# A nanobody against the helical face of ribonuclease VapC

This site on the ribonuclease VapC from Alphaproteobacteria posed a problem of mixed chemistry. Isoleucine, leucine and phenylalanine side chains on its helices offered a greasy surface, but glutamines, glutamates, a lysine and a histidine lay around them. A binder had to cover the first without stranding the second away from water. No binding was measured, and all structures and effects described here came from structure prediction.

Target sequence: MIVVDTSALVAILQHEPSAPACQKILEHESRVLISAGTFVEAMIVSRRRGFASTMEQFLHASISEIVPVTAERALLVAEANAMWGKSIHPAGLNFGDCFAYATAKEFGCPLLYIGNDFSRTDVVSAIARV

Starting nanobody: QVQLVESGGGLVQPGGSLRLSCAASGFTSGFASMGWYRQAPGKQRELVARFYVKNIKVYADSVKGRFTISGDNAKNTVYLQMNSLKPEDTAVYYCNAESADDDPDEPTPDYWGQGTQVTVSS

This is the structural model for those sequences.
Amino acid sequence: MIVVDTSALVAILQHEPSAPACQKILEHESRVLISAGTFVEAMIVSRRRGFASTMEQFLHASISEIVPVTAERALLVAEANAMWGKSIHPAGLNFGDCFAYATAKEFGCPLLYIGNDFSRTDVVSAIARV
Amino acid sequence: QVQLVESGGGLVQPGGSLRLSCAASGFTSGFASMGWYRQAPGKQRELVARFYVKNIKVYADSVKGRFTISGDNAKNTVYLQMNSLKPEDTAVYYCNAESADDDPDEPTPDYWGQGTQVTVSS
């Protein structure tokens, strides 16, 4: 079981160098979760960059469950910002990152992400690094 | 050395069908995804359809319901079944494959075929 961040979805659909690693993780996972907040971010980013239809199709085919943002989860997302947020901590999580982080922590599972956005947090990366 | 070999292009009347094939060889780790792109004269190259792991497939809006991508990453082959062809589908069709090599310290190269012409004309 994994949670997916926008950075991994963009990497796959834009064929960034990390795309094969992301696809290997998806291939082996039976349960793939996304926060509804992350889903919104992925659609906004892909629309701005001109591949919204592709993003929507990929999300529909790859995601097992969209995790709704309840009042309780909204507080967990705000807490993620208070702990790791931009201008608060060197990890510098932005608004969208906090949804992905908080969801991974709630479900106790790895987060599939690319780059350094989450590397200074305590979240477990889905991409194995020895 | 990696090679992509496209086949199945040609001349067809509106409403007709064609099936494109792309065979990939020389991939030691296989491929992470394969797909079809097209370029009409004076236009930018655009995605037509792409096939990812777990049979995940995506299509351009202009071809949904008419075109079907199929294949298997383990077989290193992708197909594009094109039905209900329109004059607007006239283009050179290119196969693209992304290597499954996931070494984070190496660039992940993608590879392009030579292209095959599809012409839809009455």

Numbering runs sequentially along each chain, without an antibody scheme. At the outset, the binder's CDR2 lay across the target's Ile12, Leu13 and Phe58, while CDR3 reached the stretch from Pro17 to Lys24. Each step made one or two replacements in the best design so far, called the template.

## The CDR2 and CDR3 footholds

When Ile56→Leu was introduced in step 1, predicted binding declined sharply, and the starting design remained the template. In CDR2, Ile56 had rested against the target's Phe58, Ala61 and Ser62, but with leucine the binder could not be placed reliably. Since the two side chains are isomers, shape probably mattered here, with isoleucine's β-branch suiting either the surface or the loop's conformation.

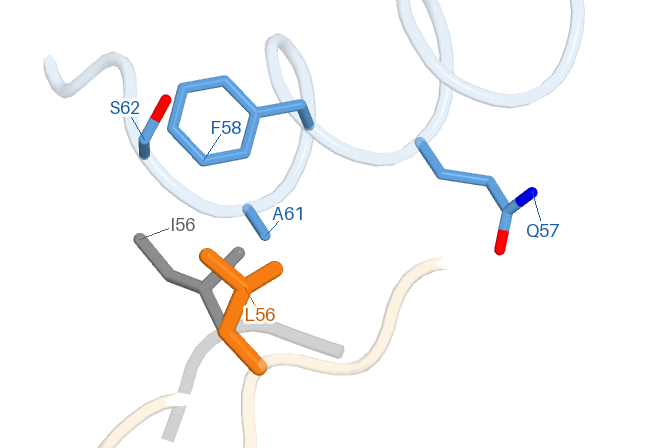
Ile56→Leu near target Phe58, Ala61 and Ser62, with the old side chain gray, the new one orange and target residues blue. Here and below, any dashes link polar atoms that lie close in one sampled model; only those that persist from model to model count as bonds in the text.

In silico, Asp102→Gly + Thr108→Val raised affinity in step 2, and this variant became the template. In CDR3, Asp102 gave up its salt bridge to the target's Lys24 and its contact with Pro20 and Ala21. Val108 kept threonine's contact with target Pro20 but lost Pro17, including a backbone hydrogen bond. Framework Lys64 also lost its bond to target Ser53. These losses did not explain the gain, though exposed polar bonds are often worth little in competition with water.

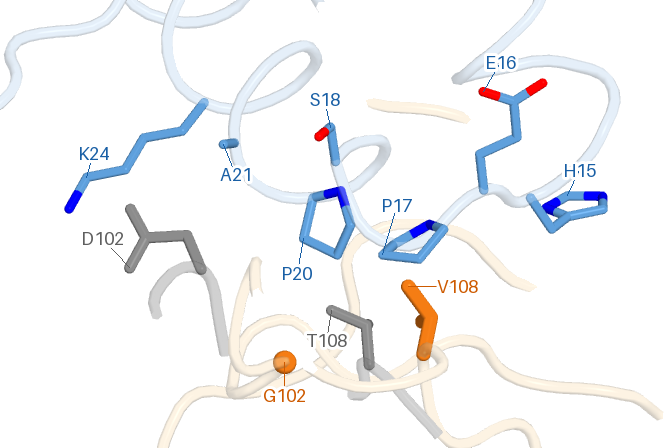
Asp102→Gly + Thr108→Val beside target Pro17, Pro20, Ala21 and Lys24.

In step 3, Arg50→Ser yielded a binder predicted to grip about as firmly as the template, and it was not retained. At the base of CDR2, arginine had leaned on the target's His15, which serine no longer engaged. The binder's Glu98 lost its bond to target Gln23, while its Asp110 picked up His15 and its Pro107 met Pro17. Small adjustments apparently compensated for the missing arginine.

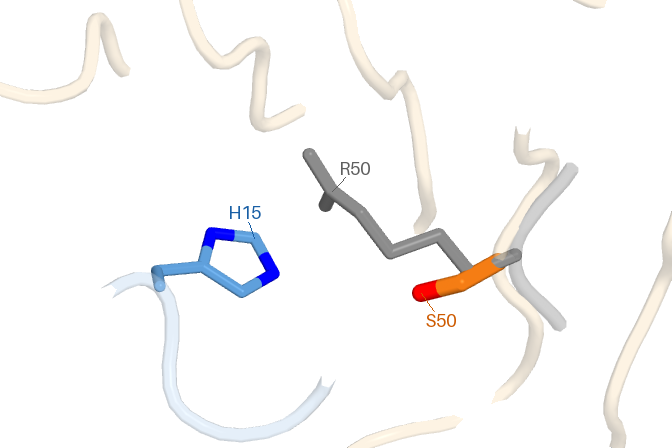
Arg50→Ser next to target His15.

Val53→Ile, in step 4, was computed to reduce affinity and was set aside. This CDR2 valine had touched the target's Gln23 and Glu27, and its backbone had hydrogen-bonded to Gln23. Isoleucine kept only Glu27. The extra carbon may have eased the loop off the helix, a cost that a new backbone bond from binder Ala100 to target Lys24 did not repay.

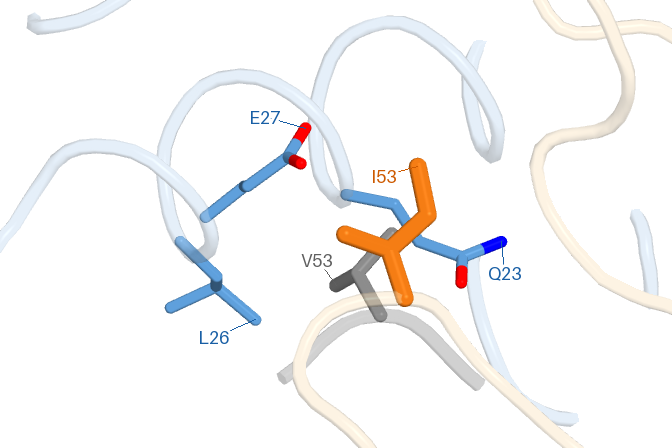
Val53→Ile beside target Gln23, Leu26 and Glu27.

With Val108→Leu in step 5, modelled binding held roughly steady, so valine stayed. The longer CDR3 side chain reached the target's Pro17 as well as Pro20. Proline rings make reasonable partners for an aliphatic group, but this edge of the site seemed to offer little reward for extra coverage.

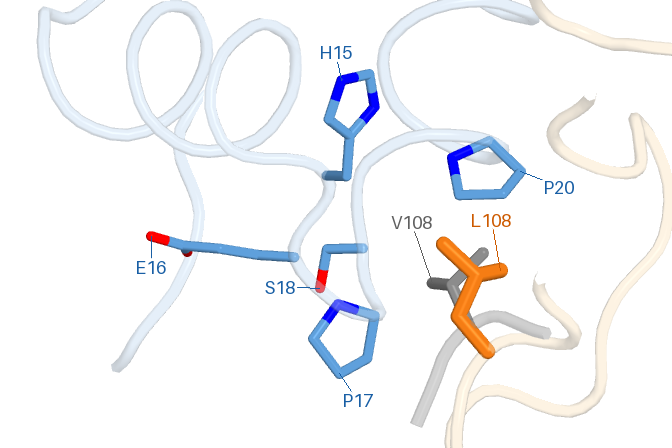
Val108→Leu alongside target Pro17 and Pro20.

## The hydrophobic patch and its borders

For step 6, Tyr52→Leu + Lys54→Tyr lowered computed affinity greatly and was discarded. In CDR2, Tyr52 had spanned the target's Ile12, Leu13, His15, Gln23 and Phe58, while Lys54 had hydrogen-bonded to the backbone of Leu26 and Glu29. The variant docked differently, with Leu52 against target Thr54, Gln57 and Phe58, and Tyr54 against Ile12 and Gln23. The new tyrosine thus occupied part of the old one's site, hinting that this surface favored an aromatic ring.

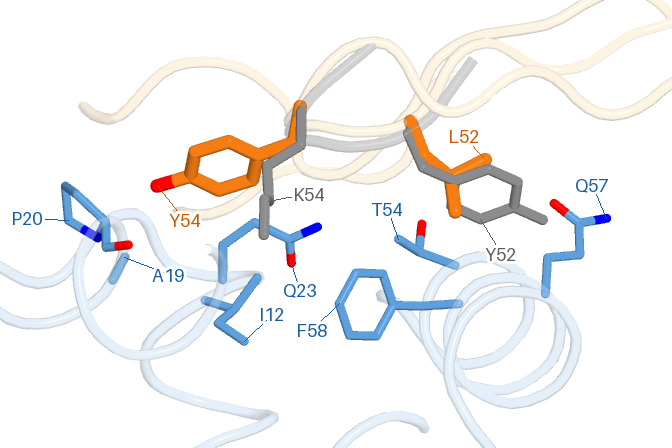
Tyr52→Leu + Lys54→Tyr near target Ile12, Gln23, Thr54, Gln57 and Phe58, with the old binder laid onto the new pose.

The Lys54→Val + Glu98→Phe binder of step 7 was expected to grip far less firmly, leaving the template unchanged. Valine still touched the target's Glu27 but could not reproduce lysine's bonds to the backbone at the helix end, where free carbonyls typically welcome an ammonium group. In CDR3, Phe98 met target His15 in place of glutamate's contact with Pro20 and hydrogen bond to Gln23. Either polar loss could have been responsible.

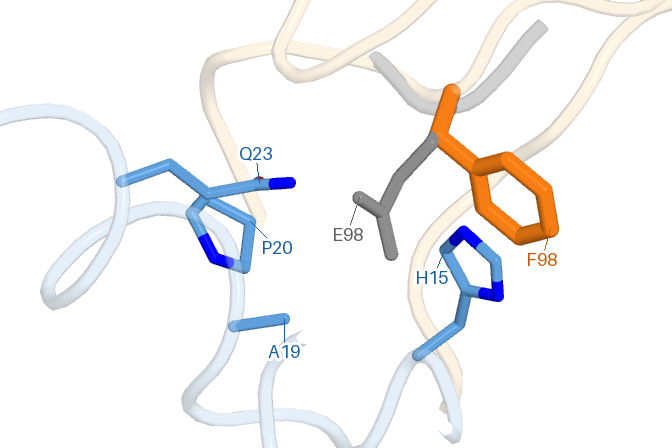
Glu98→Phe among target His15, Pro20 and Gln23.

In step 8, Val58→Phe + Tyr59→Ser was a strongly affinity-reducing change in the model and was dropped. The binder's Val58 had nestled against target Thr54, Gln57 and Phe58, with the backbone of Tyr59 bonded to Gln57. No dependable complex emerged for the variant. Serine could in principle make the same backbone bond, so crowding by phenylalanine was a plausible cause, although it was not tested alone.

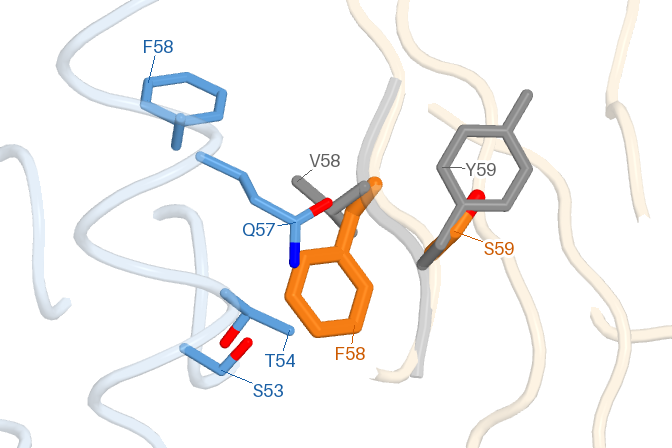
Val58→Phe + Tyr59→Ser near target Thr54, Gln57 and Phe58, with the variant laid onto the earlier pose.

When step 9 introduced Arg50→Asn + Tyr52→Phe, predicted binding fell steeply, and the template stood. Arginine's contact with target His15 and tyrosine's hold on the hydrophobic patch gave way to an uncertain placement. Serine had been tolerated at binder position 50, casting suspicion on the missing tyrosine hydroxyl. However, no hydrogen bond had been assigned to that group, and asparagine might have done its own damage.

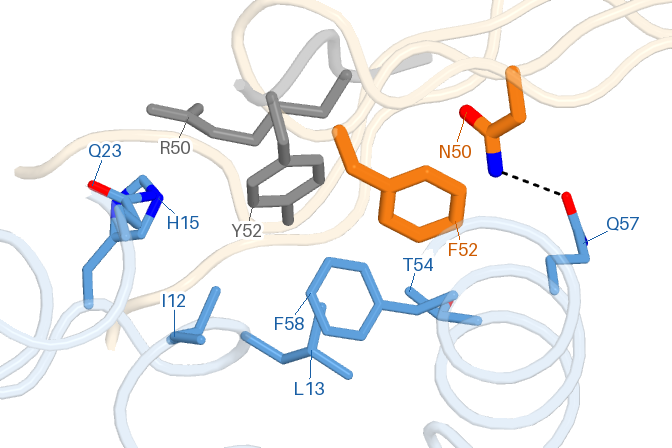
Arg50→Asn + Tyr52→Phe near target Ile12, Leu13, His15, Gln23 and Phe58.

Ser33→Tyr + Tyr52→Thr, in step 10, cut computed affinity severely and was rejected. Ser33 of CDR1 had only grazed the target's His15 and Gln23, both also contacted by Tyr52. The variant found no convincing orientation. Threonine was probably too short to cover target Ile12, Leu13 and Phe58, and a ring supplied from CDR1 either failed to substitute or got in the way.

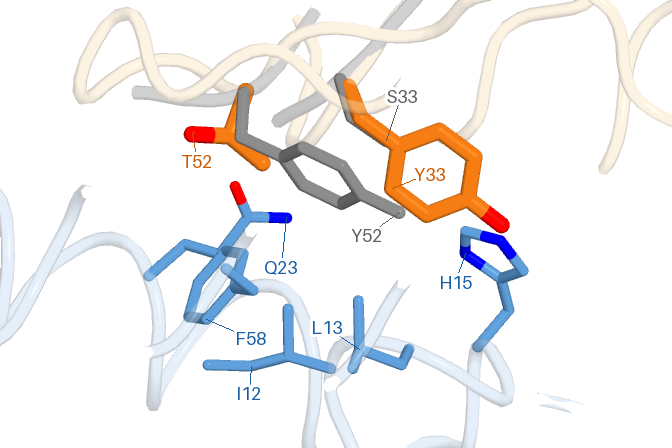
Ser33→Tyr + Tyr52→Thr near target Ile12, His15, Gln23 and Phe58, with the variant laid onto the earlier pose.

## Around the target's His15 loop

In step 11, Ala100→Gly + Asp103→Ser gave a binder predicted to grip more firmly, and it became the template. Before and after, these CDR3 positions merely brushed target Pro20 and Pro17, respectively. The differences lay elsewhere: binder Arg50 gained a hydrogen bond to target His15, Pro104 settled against Ser18, and Val108 left Pro20. Greater backbone freedom, or less negative charge near the target's Glu16, may have let the loop reseat.

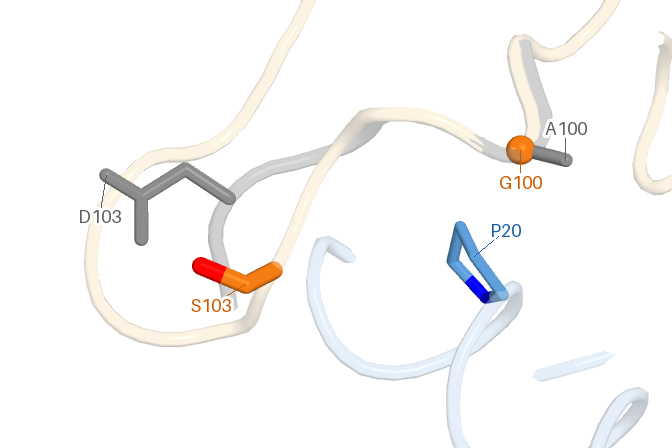
Ala100→Gly + Asp103→Ser, with target Pro20.

Asp110→Glu, in step 12, was modelled as an affinity-reducing change and was not kept. The aspartate, late in CDR3, had skimmed the target's His15, whereas glutamate made no lasting contact. The binder's Arg50 lost its bond to His15 and Pro104 left target Ser18, although Val108 returned to Pro20. With charge unchanged, the longer side chain presumably acted by disturbing the loop's arrangement.

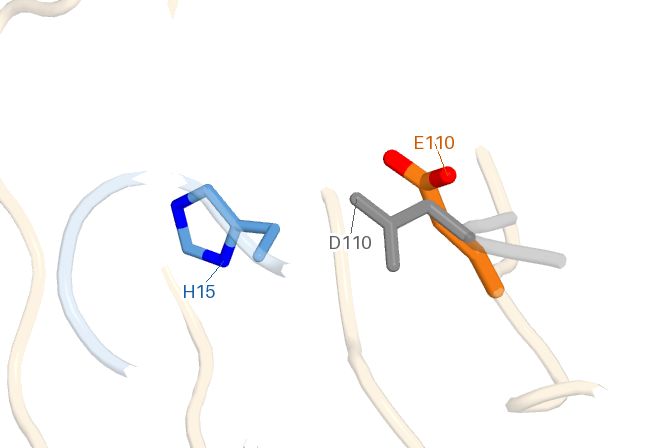
Asp110→Glu near target His15.

Once Tyr52→Arg + Gly100→Leu was introduced in step 13, predicted binding deteriorated badly, and the template was retained. Tyr52 had covered target Ile12, Leu13, Gln23 and Phe58, and Gly100 had lain just within reach of Pro20. The model could not settle on a complex for the variant. A charged group would be costly to bury on that patch, and leucine may also have crowded CDR3.

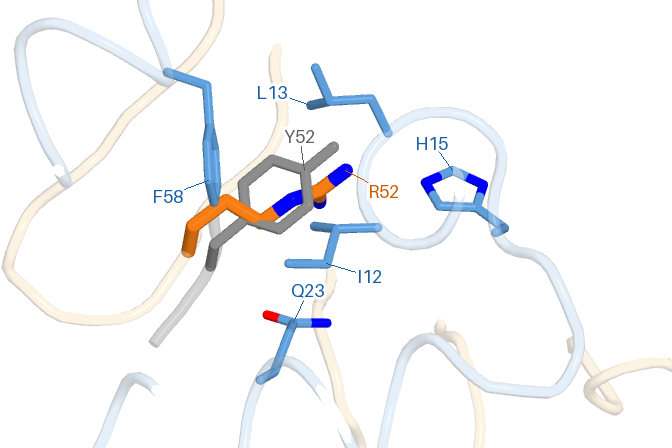
Tyr52→Arg near target Ile12, Leu13, Gln23 and Phe58, with the variant laid onto the earlier pose.

In silico, Thr28→Ile + Ser103→Val lowered affinity in step 14 and was abandoned. Position 28 in CDR1 had no persistent target contact with either side chain, and Val103 lost serine's glancing touch on target Pro17. Again, the binder's Arg50 bond to target His15 and its Pro104 contact with Ser18 disappeared. A branched residue may have shifted CDR3, though an effect through CDR1 could not be excluded.

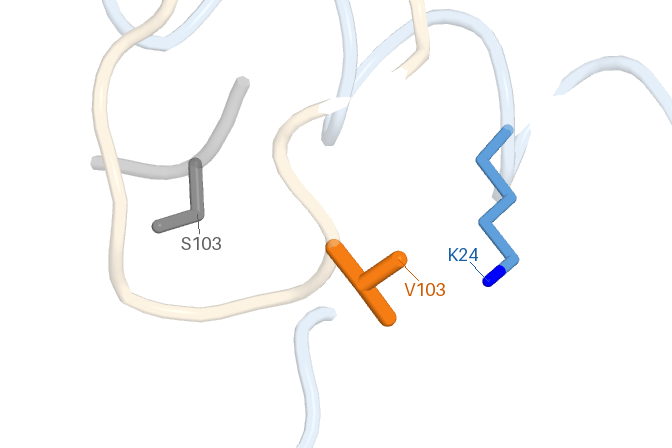
Ser103→Val with target Lys24, the old binder laid onto the new pose.

## The center and rim of the interface

Step 15 brought Tyr52→His + Val53→His, yielding a binder expected to hold on far more weakly, so the template did not change. Tyrosine's cover of the hydrophobic patch and valine's fit against target Gln23 and Glu27 were replaced by no trustworthy arrangement. Histidine is smaller and more polar than tyrosine but bulkier than valine, so it may have suited neither position.

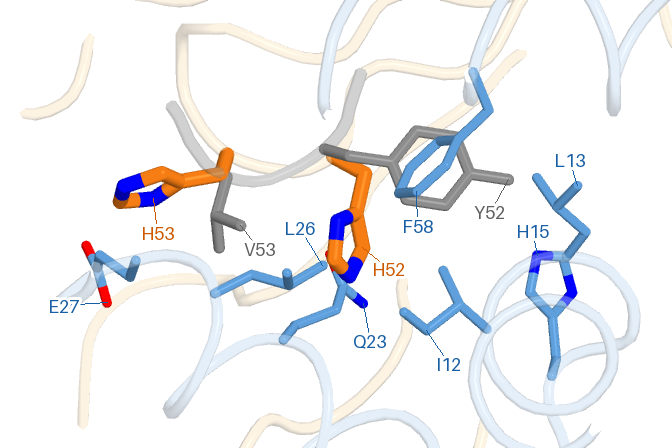
Tyr52→His + Val53→His near target Ile12, Gln23, Glu27 and Phe58, with the variant laid onto the earlier pose.

Asp110→Pro, in step 16, was computed to enhance affinity and became the template. Proline gave up aspartate's faint contact with target His15. The binder's Glu98 left target Pro20 to lie against His15 and hydrogen-bond to it, as Arg50 lost its own bond there, and Pro104 added contact with Pro17. Glutamate at 110 had also lost contact with the target, yet fared worse, suggesting that proline helped by constraining the backbone or by removing a charge.

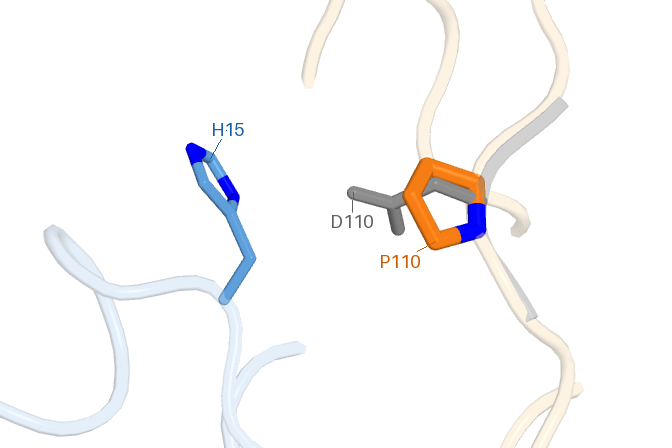
Asp110→Pro near target His15.

When Val53→Asn + Val58→Leu was introduced in step 17, modelled binding dropped a long way, and the pair was rejected. The binder's Val53 had fitted against target Gln23 and Glu27, and its Val58 against Thr54, Gln57 and Phe58. The variant's position was left unresolved. Both replacements removed a compact β-branched side chain, possibly spoiling the fit or the shape of CDR2.

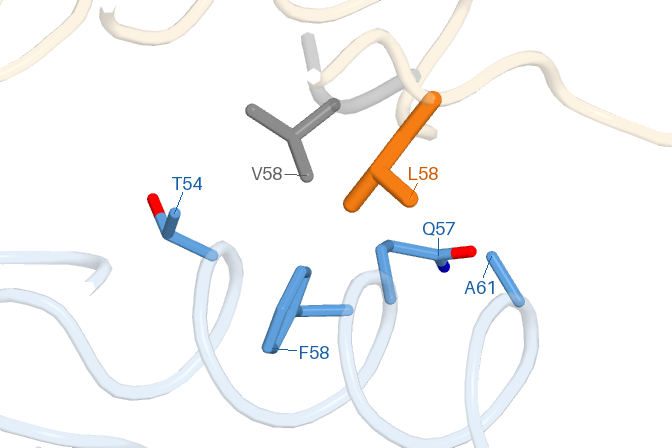
Val58→Leu beside target Thr54, Gln57, Phe58 and Ala61.

In step 18, Tyr52→Gln + Pro104→Arg greatly lowered predicted affinity and was not adopted. Tyr52 had sat on target Ile12, Leu13 and Phe58, and Pro104 on Pro17 and Ser18. No credible docking remained. A flexible amide was probably a poor cover for the hydrophobic patch, and arginine may have loosened CDR3 as well.

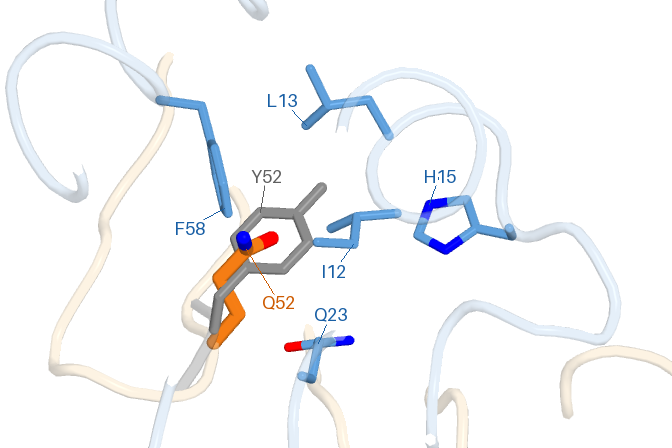
Tyr52→Gln near target Ile12, Leu13 and Phe58, with the variant laid onto the earlier pose.

## What this surface asks of a binder

The best design came from step 16 and carried Ala100→Gly + Asp102→Gly + Asp103→Ser + Thr108→Val + Asp110→Pro, all in CDR3. Its predicted binding was far better than the starting design's, and its interface was modelled with confidence.

Final nanobody: QVQLVESGGGLVQPGGSLRLSCAASGFTSGFASMGWYRQAPGKQRELVARFYVKNIKVYADSVKGRFTISGDNAKNTVYLQMNSLKPEDTAVYYCNAESGDGSPDEPVPPYWGQGTQVTVSS

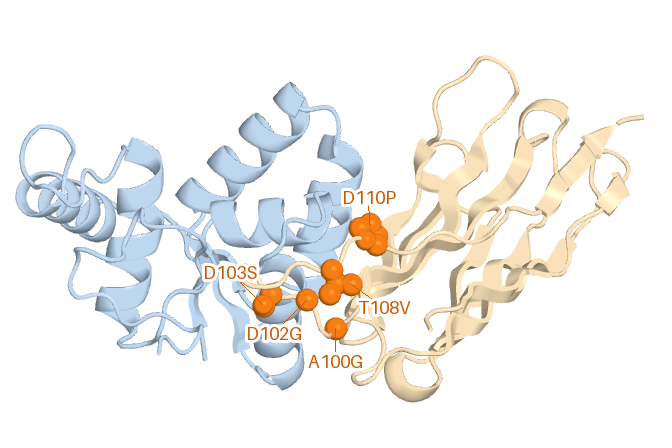
The whole final complex, with the target pale blue, the binder pale orange and side chains that differ from the start as orange spheres.

The predictions favored leaving the CDR2 core intact: Tyr52 over the target's Ile12, Leu13 and Phe58, small β-branched Val53 against Gln23 and Glu27, and Ile56 and Val58 around Phe58. Polar anchors flanked this core, with binder Lys54 bonding to the backbone of target Leu26 and Glu29, the Tyr59 backbone to Gln57, and Asp61 to Ser53. Only Ile56 and Val53 were shown to be sensitive individually. The case for Tyr52, Lys54 and Val58 rested on paired replacements.

In CDR3, the predictions favored fewer acidic side chains, small residues at 100, 102 and 103, and proline at 110, with valine or leucine serving equally at 108. In that setting, binder Glu98 bonded to target His15 and Gln23, the Gly100 backbone reached Lys24, and Pro104 and Pro107 met Pro17. The changes to avoid, by these models, were losing the tyrosine at 52, enlarging or reshaping CDR2's branched side chains, trading Lys54 and Glu98 together for hydrophobic residues, and lengthening the acid at 110.